Design review of a minibinder against an Ottowia IPTL-CTERM protein

A tyrosine on a helix, beside loops rich in aspartate, was the most distinctive residue of the site on this target, an IPTL-CTERM sorting domain-containing protein from Ottowia sp. All structures and binding effects here were computed rather than measured, and they may be mistaken.

Target sequence: MFRRLMRRCLAVLICAGLPAAYAQVTTTVNYNLALSDGVLSNYHFDTGSPCNIHVVGSPTRFRTTTITVTAAGSYAFSDYIYLGGGNDGSLGIFTGAFDPANPATNCFAGVDDNATYTLPVGTYTLVLTALDGLTQIPGSFGYTITGPAAVAVGTAAEPTAVPTLSEWSMVLLASLASVLGLRRLRRRQA

Starting binder, 64 residues: DMSLEQKIKLEIFKILKQIKRVYTKQEDELKEIAEKNGKPELIPKIEAFFKPKKDKVDAAKQAL

In the starting model, the binder's first helix laid L10 and F13 against target L131, pointed K14 and K17 at the aspartates, and reached target Y82 through Q18. Its second helix ran past target D46, N52 and H54. Every swap was made in the binder, on the running best at that point.

1. Swapping F to S at position 13 and K to S at position 61 ranked worse than the start. Binder F13 had nestled against target H44, H54, V56 and L131, while K61 had formed a salt bridge with target D46. The variant had no reliable placement. Serine offers neither a ring nor a charge, so either loss could have mattered.

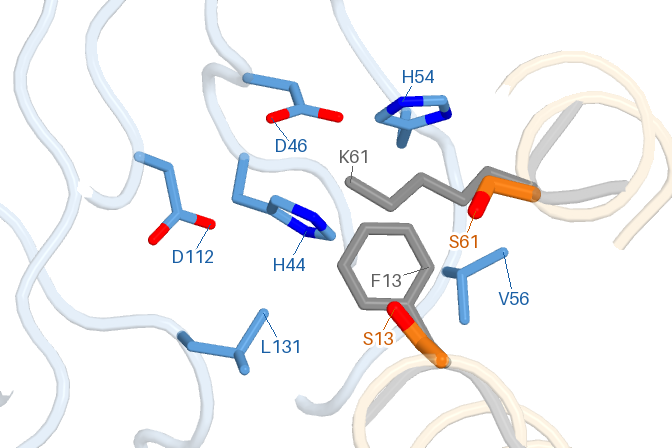
The serine swaps at positions 13 and 61 laid onto the earlier pose, with old side chains gray, new ones orange and target residues, including D46, H54 and L131, blue. Dashes in these pictures mark polar contacts in a single prediction; the text counts only contacts that most of the models share.

2. Changing F to Y at position 13 and K to N at position 61 was predicted to be tolerated, ranking about level with the start, which remained the running best. Binder Y13 kept the phenylalanine's partners, suggesting that the patch accepted either ring. Binder N61 gave up the salt bridge and hydrogen-bonded to target H54. The pose shifted, and binder K17 and K20 paired with target D46, K17 letting go of target D88 and D113.

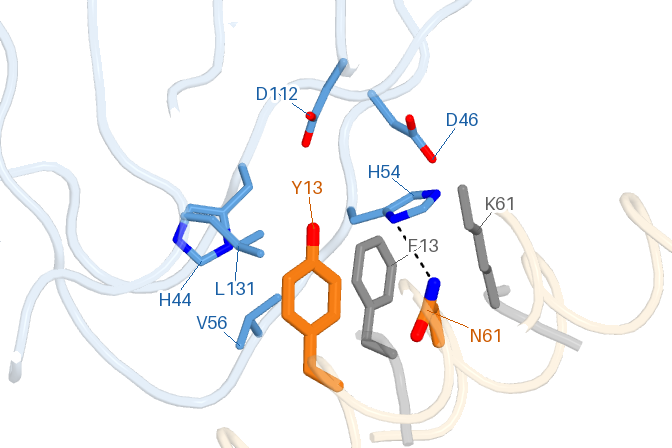
F to Y at position 13 and K to N at position 61, with target H44, D46, H54, V56 and L131.

3. With L to V at position 10 and F to D at position 13, the modelled interaction got weaker. Binder L10 had rested on target L131 and D132, next to the patch under F13. No dependable pose emerged. Valine has less reach, and aspartate would bring a charge to a partly nonpolar surface with acids nearby, but the two effects were not separated.

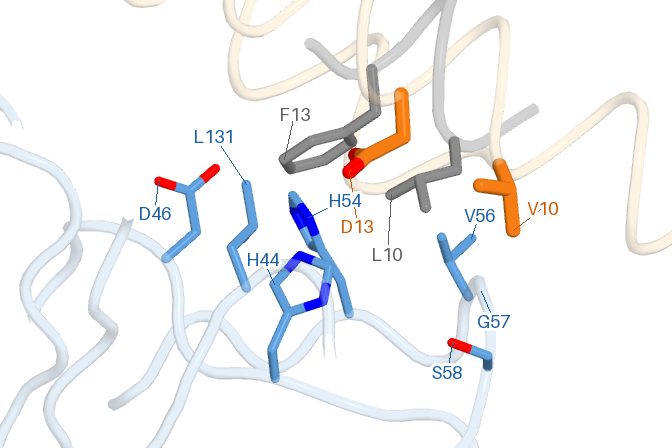
L to V at position 10 and F to D at position 13, with target H54, V56, G57, S58 and L131.

4. The combination of F to T at position 13, R to I at position 21 and L to G at position 64 was predicted to be damaging. Binder R21 had leaned on target L83, whereas L64 had only grazed target V56. The new contacts could not be established. Threonine was plausibly too small to replace the ring, though the other swaps may have contributed.

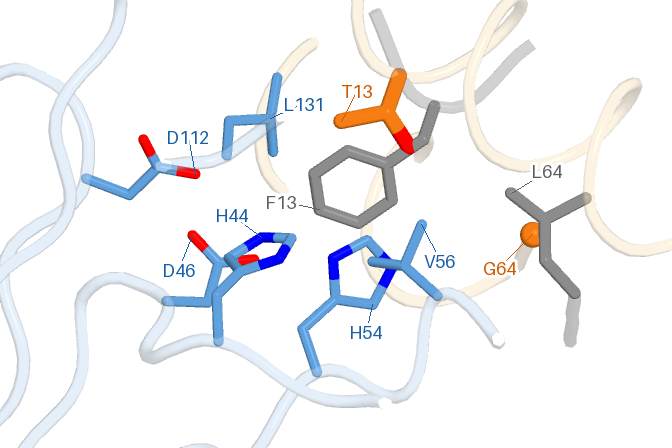
F to T at position 13 and L to G at position 64, with target H44, H54, V56 and L131.

5. A variant carrying F to Q at position 13, R to V at position 21 and L to W at position 64 ranked worse. The same contacts were at stake, and the binder's placement was again uncertain. Glutamine is longer than threonine but polar and flexible, probably a poor substitute for a flat aromatic face. Any benefit from the terminal tryptophan was not enough to compensate.

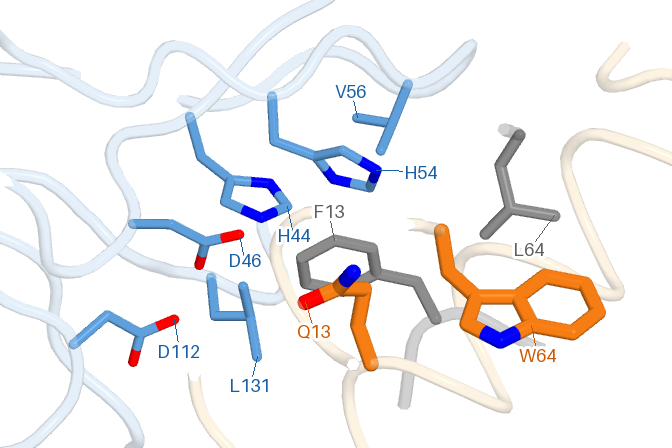
F to Q at position 13 and L to W at position 64, with target H44, H54, V56 and L131.

6. Swapping K to F at position 9, F to I at position 13 and Q to L at position 18 weakened the modelled interaction. Binder K9 had brushed target V56, and Q18 had made a hydrogen bond to target Y82 that leucine's side chain cannot form. The variant found no convincing pose. This hinted that hydrophobicity alone was insufficient at position 13, although the accompanying swaps left that open.

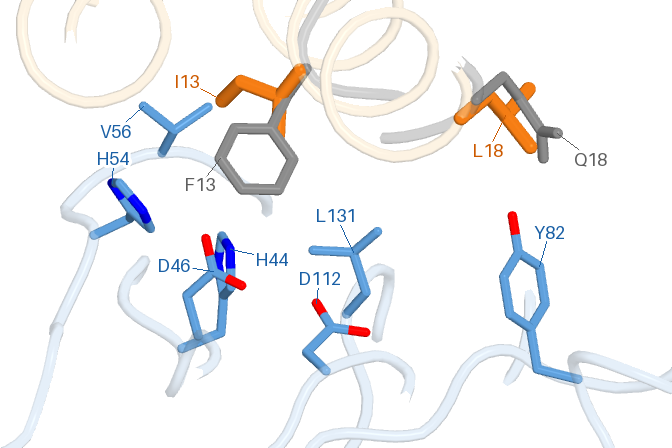
F to I at position 13 and Q to L at position 18 laid onto the earlier pose, with target H54, V56, Y82 and L131.

7. The set of L to F at position 10, K to R at position 20 and P to E at position 40 was predicted to be advantageous and became the running best. Where binder L10 had touched target L131 and D132, F10 spread across V56, G57, S58 and D132. Positions 20 and 40 had no lasting target contact before or after. Binder R21 gained salt bridges to target D88 and D113, while M2 left target L134 and Q18 lost its bond to target Y82. The ring's wider coverage was a plausible cause, but indirect effects, such as removing a proline from the second helix, could also have helped.

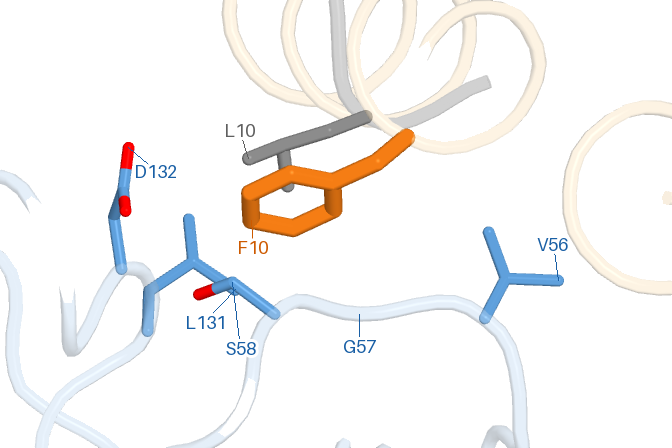
L to F at position 10, with target V56, G57, S58, L131 and D132.

8. Changing K to I at position 14, D to E at position 28 and Q to K at position 62 ranked worse than the new running best. Binder K14 had paired with target D132, D28 had hydrogen-bonded to target Y82, and Q62 had bonded to target N52 while lying against H54. No trustworthy pose remained. Losing a positive charge opposite an aspartate may have hurt, as may disturbing either hydrogen bond.

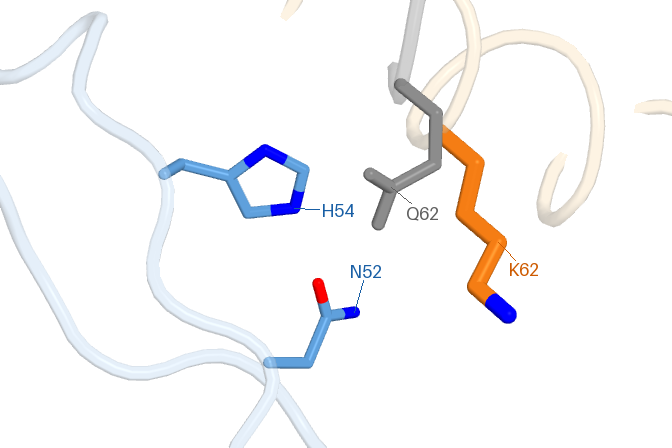
Q to K at position 62, with target N52 and H54.

9. With V to P at position 22, T to S at position 24 and D to L at position 58, the modelled interaction got much stronger, and all three swaps were carried forward. Binder T24 had rested on target Y82. In a shifted pose, S24 sat against target L83, hydrogen-bonded to D113 and made a backbone hydrogen bond with N114. Binder D58 had lacked a steady partner, whereas L58 lay on target D46, perhaps because a neutral side chain could approach that acid without repulsion. Position 22 stayed out of steady contact, though proline may have bent the helix. Binder R20 gained a salt bridge to target D46, K17 settled against target Y82, and R21 traded its salt bridges for a bond to that tyrosine's backbone. Binder Q62 lost its bond to target N52. No single swap could be credited.

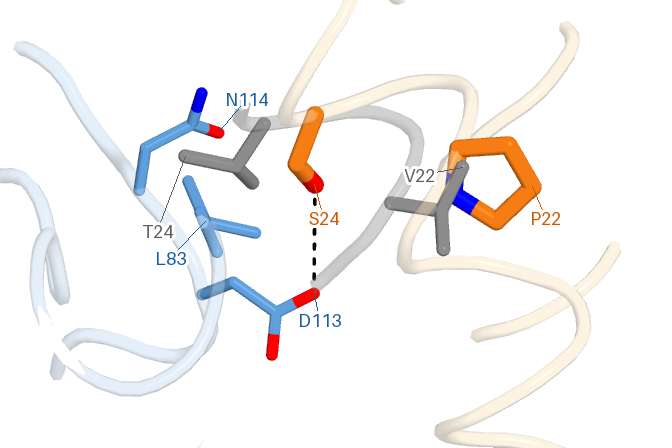
T to S at position 24 and V to P at position 22, with the old binder laid onto the new pose beside target L83, D113 and N114.

10. Swapping Q to E at position 18 and K to L at position 61 ranked better, giving the next running best. Binder Q18 had by then only skimmed target Y82, while E18 hydrogen-bonded to it, a role that suits a carboxylate. Binder L61 surrendered the lysine's salt bridges to target D46 and D112 and made only glancing contact with D46 and H54, so those bridges appeared dispensable in this setting. Elsewhere, binder K25 met target L83, and Q62 regained its bond to target N52.

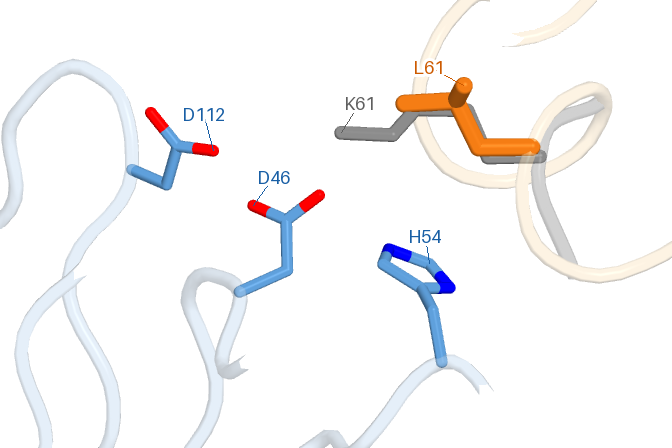
K to L at position 61, with target D46, H54 and D112.

11. A variant with M to N at position 2, F to E at position 10 and K to L at position 54 was predicted to be severely damaging. Binder M2 had lain on target G57 and S58, F10 had covered target V56, G57, L131 and D132, and K54 had hydrogen-bonded to target N114. The variant could not be placed reliably. Glutamate would probably both lose the ring's packing and repel target D132, although the other losses may have counted too.

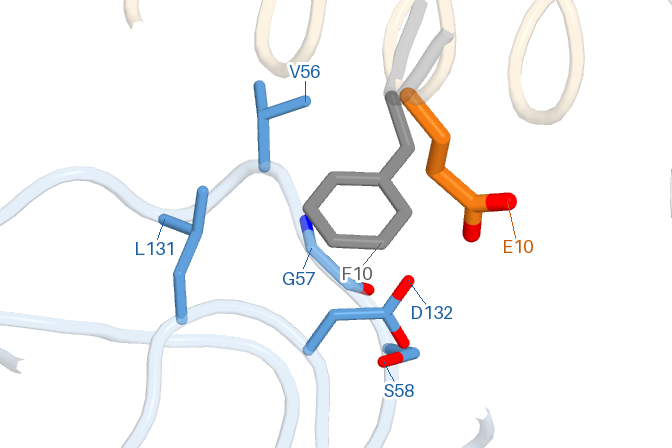
F to E at position 10 laid onto the earlier pose, with target V56, G57, S58, L131 and D132.

12. Changing F to L at position 10 and L to D at position 58 ranked far worse. Both swaps restored starting residues, yet no clear pose survived. The shifted arrangement may have depended on the larger side chain over target V56 and G57, on keeping a negative charge away from target D46, or on both.

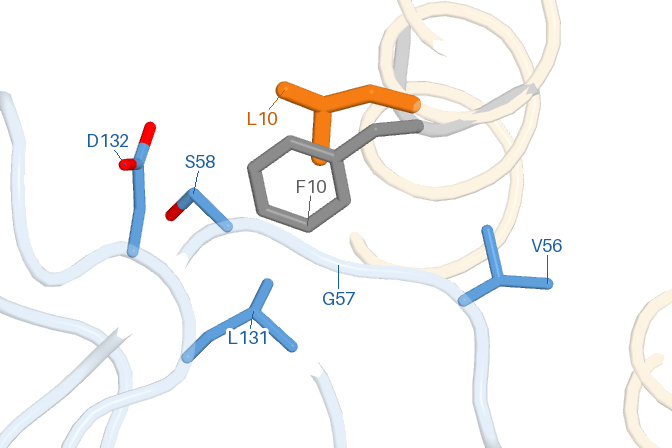
F to L at position 10 laid onto the earlier pose, with target V56, G57, S58, L131 and D132.

13. After swaps of F to V at position 13 and L to D at position 64, the modelled interaction got much weaker. Binder F13 had been seated on target H54, V56 and L131, with L64 only at the fringe of V56. The new pose was unresolved. Losing the ring seemed the likelier cause, though an added acid could also have been unwelcome at this acidic site.

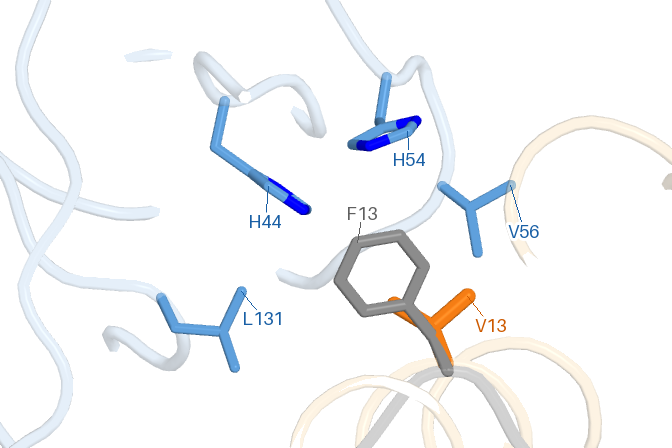
F to V at position 13 laid onto the earlier pose, with target H44, H54, V56 and L131.

14. The combination of K to V at position 9, R to M at position 21 and L to R at position 58 ranked far worse. Binder K9 had made little contact, but R21 had lain along target Y82 and L83 and donated a hydrogen bond to the Y82 backbone, which methionine's side chain cannot do. Binder R58 might have been expected to pair with target D46, yet no credible pose formed, and the contacts could not settle which swap was responsible.

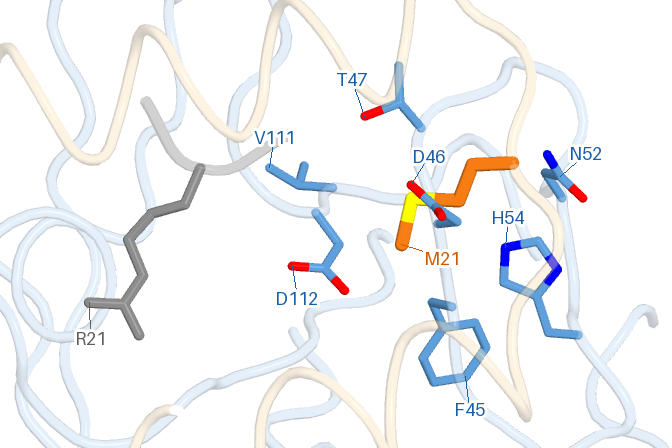
R to M at position 21 laid onto the earlier pose, with target residues including D46, N52, H54 and D112.

15. Swapping R to I at position 21, E to N at position 47 and L to Q at position 58 was predicted to be highly damaging. Binder E47 had hydrogen-bonded to target T116, a reach that the shorter asparagine might not manage. The variant also replaced the arginine lying on target Y82 and the leucine on target D46, and its placement was uncertain. Positions 21 and 58 had again changed together, so their contributions remained entangled.

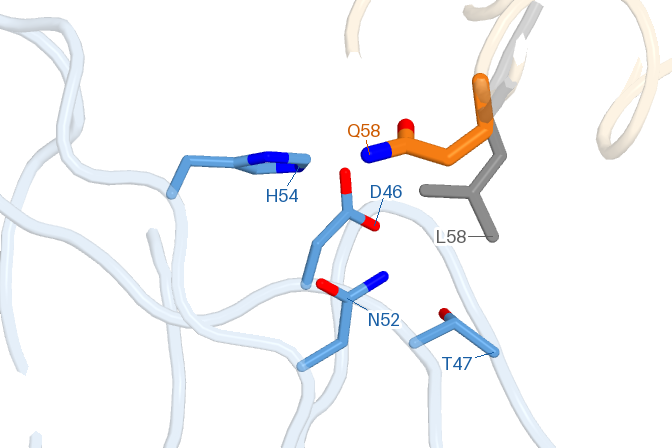
L to Q at position 58 laid onto the earlier pose, with target D46, T47, N52 and H54.

The best design overall was variant 10, which also carried the swaps of variants 7 and 9. It ranked far better than the start, and its interface was predicted with confidence.

Final binder: DMSLEQKIKFEIFKILKEIRRPYSKQEDELKEIAEKNGKEELIPKIEAFFKPKKDKVLAALQAL

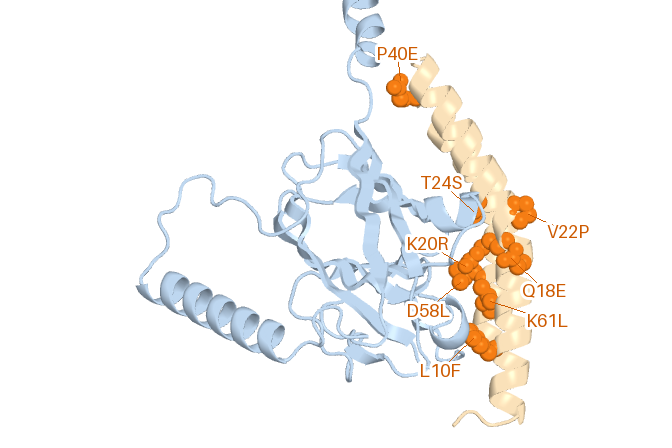
The whole final complex, with the target pale blue, the binder pale orange and side chains that differ from the start as orange spheres.

The predictions favored aromatic side chains at binder positions 10 and 13, covering the surface around target V56 and L131. Phenylalanine served at both, and tyrosine was tolerated at 13 in the one variant that tried it. The favored design set positive K14, K17 and R20 against the target's aspartates. It held target Y82 and L83 with a hydrogen-bond acceptor at 18 and an arginine at 21, and placed a small hydroxyl side chain at 24 beside target D113. Leucine at 58 lay on target D46, while further polar side chains bonded to target N52, S78, N114 and T116.

Because swaps always came in groups, these preferences remained inferences. The predictions argued against a nonaromatic residue at binder position 13, an acid at 10 or 58, and replacing R21 and L58 together.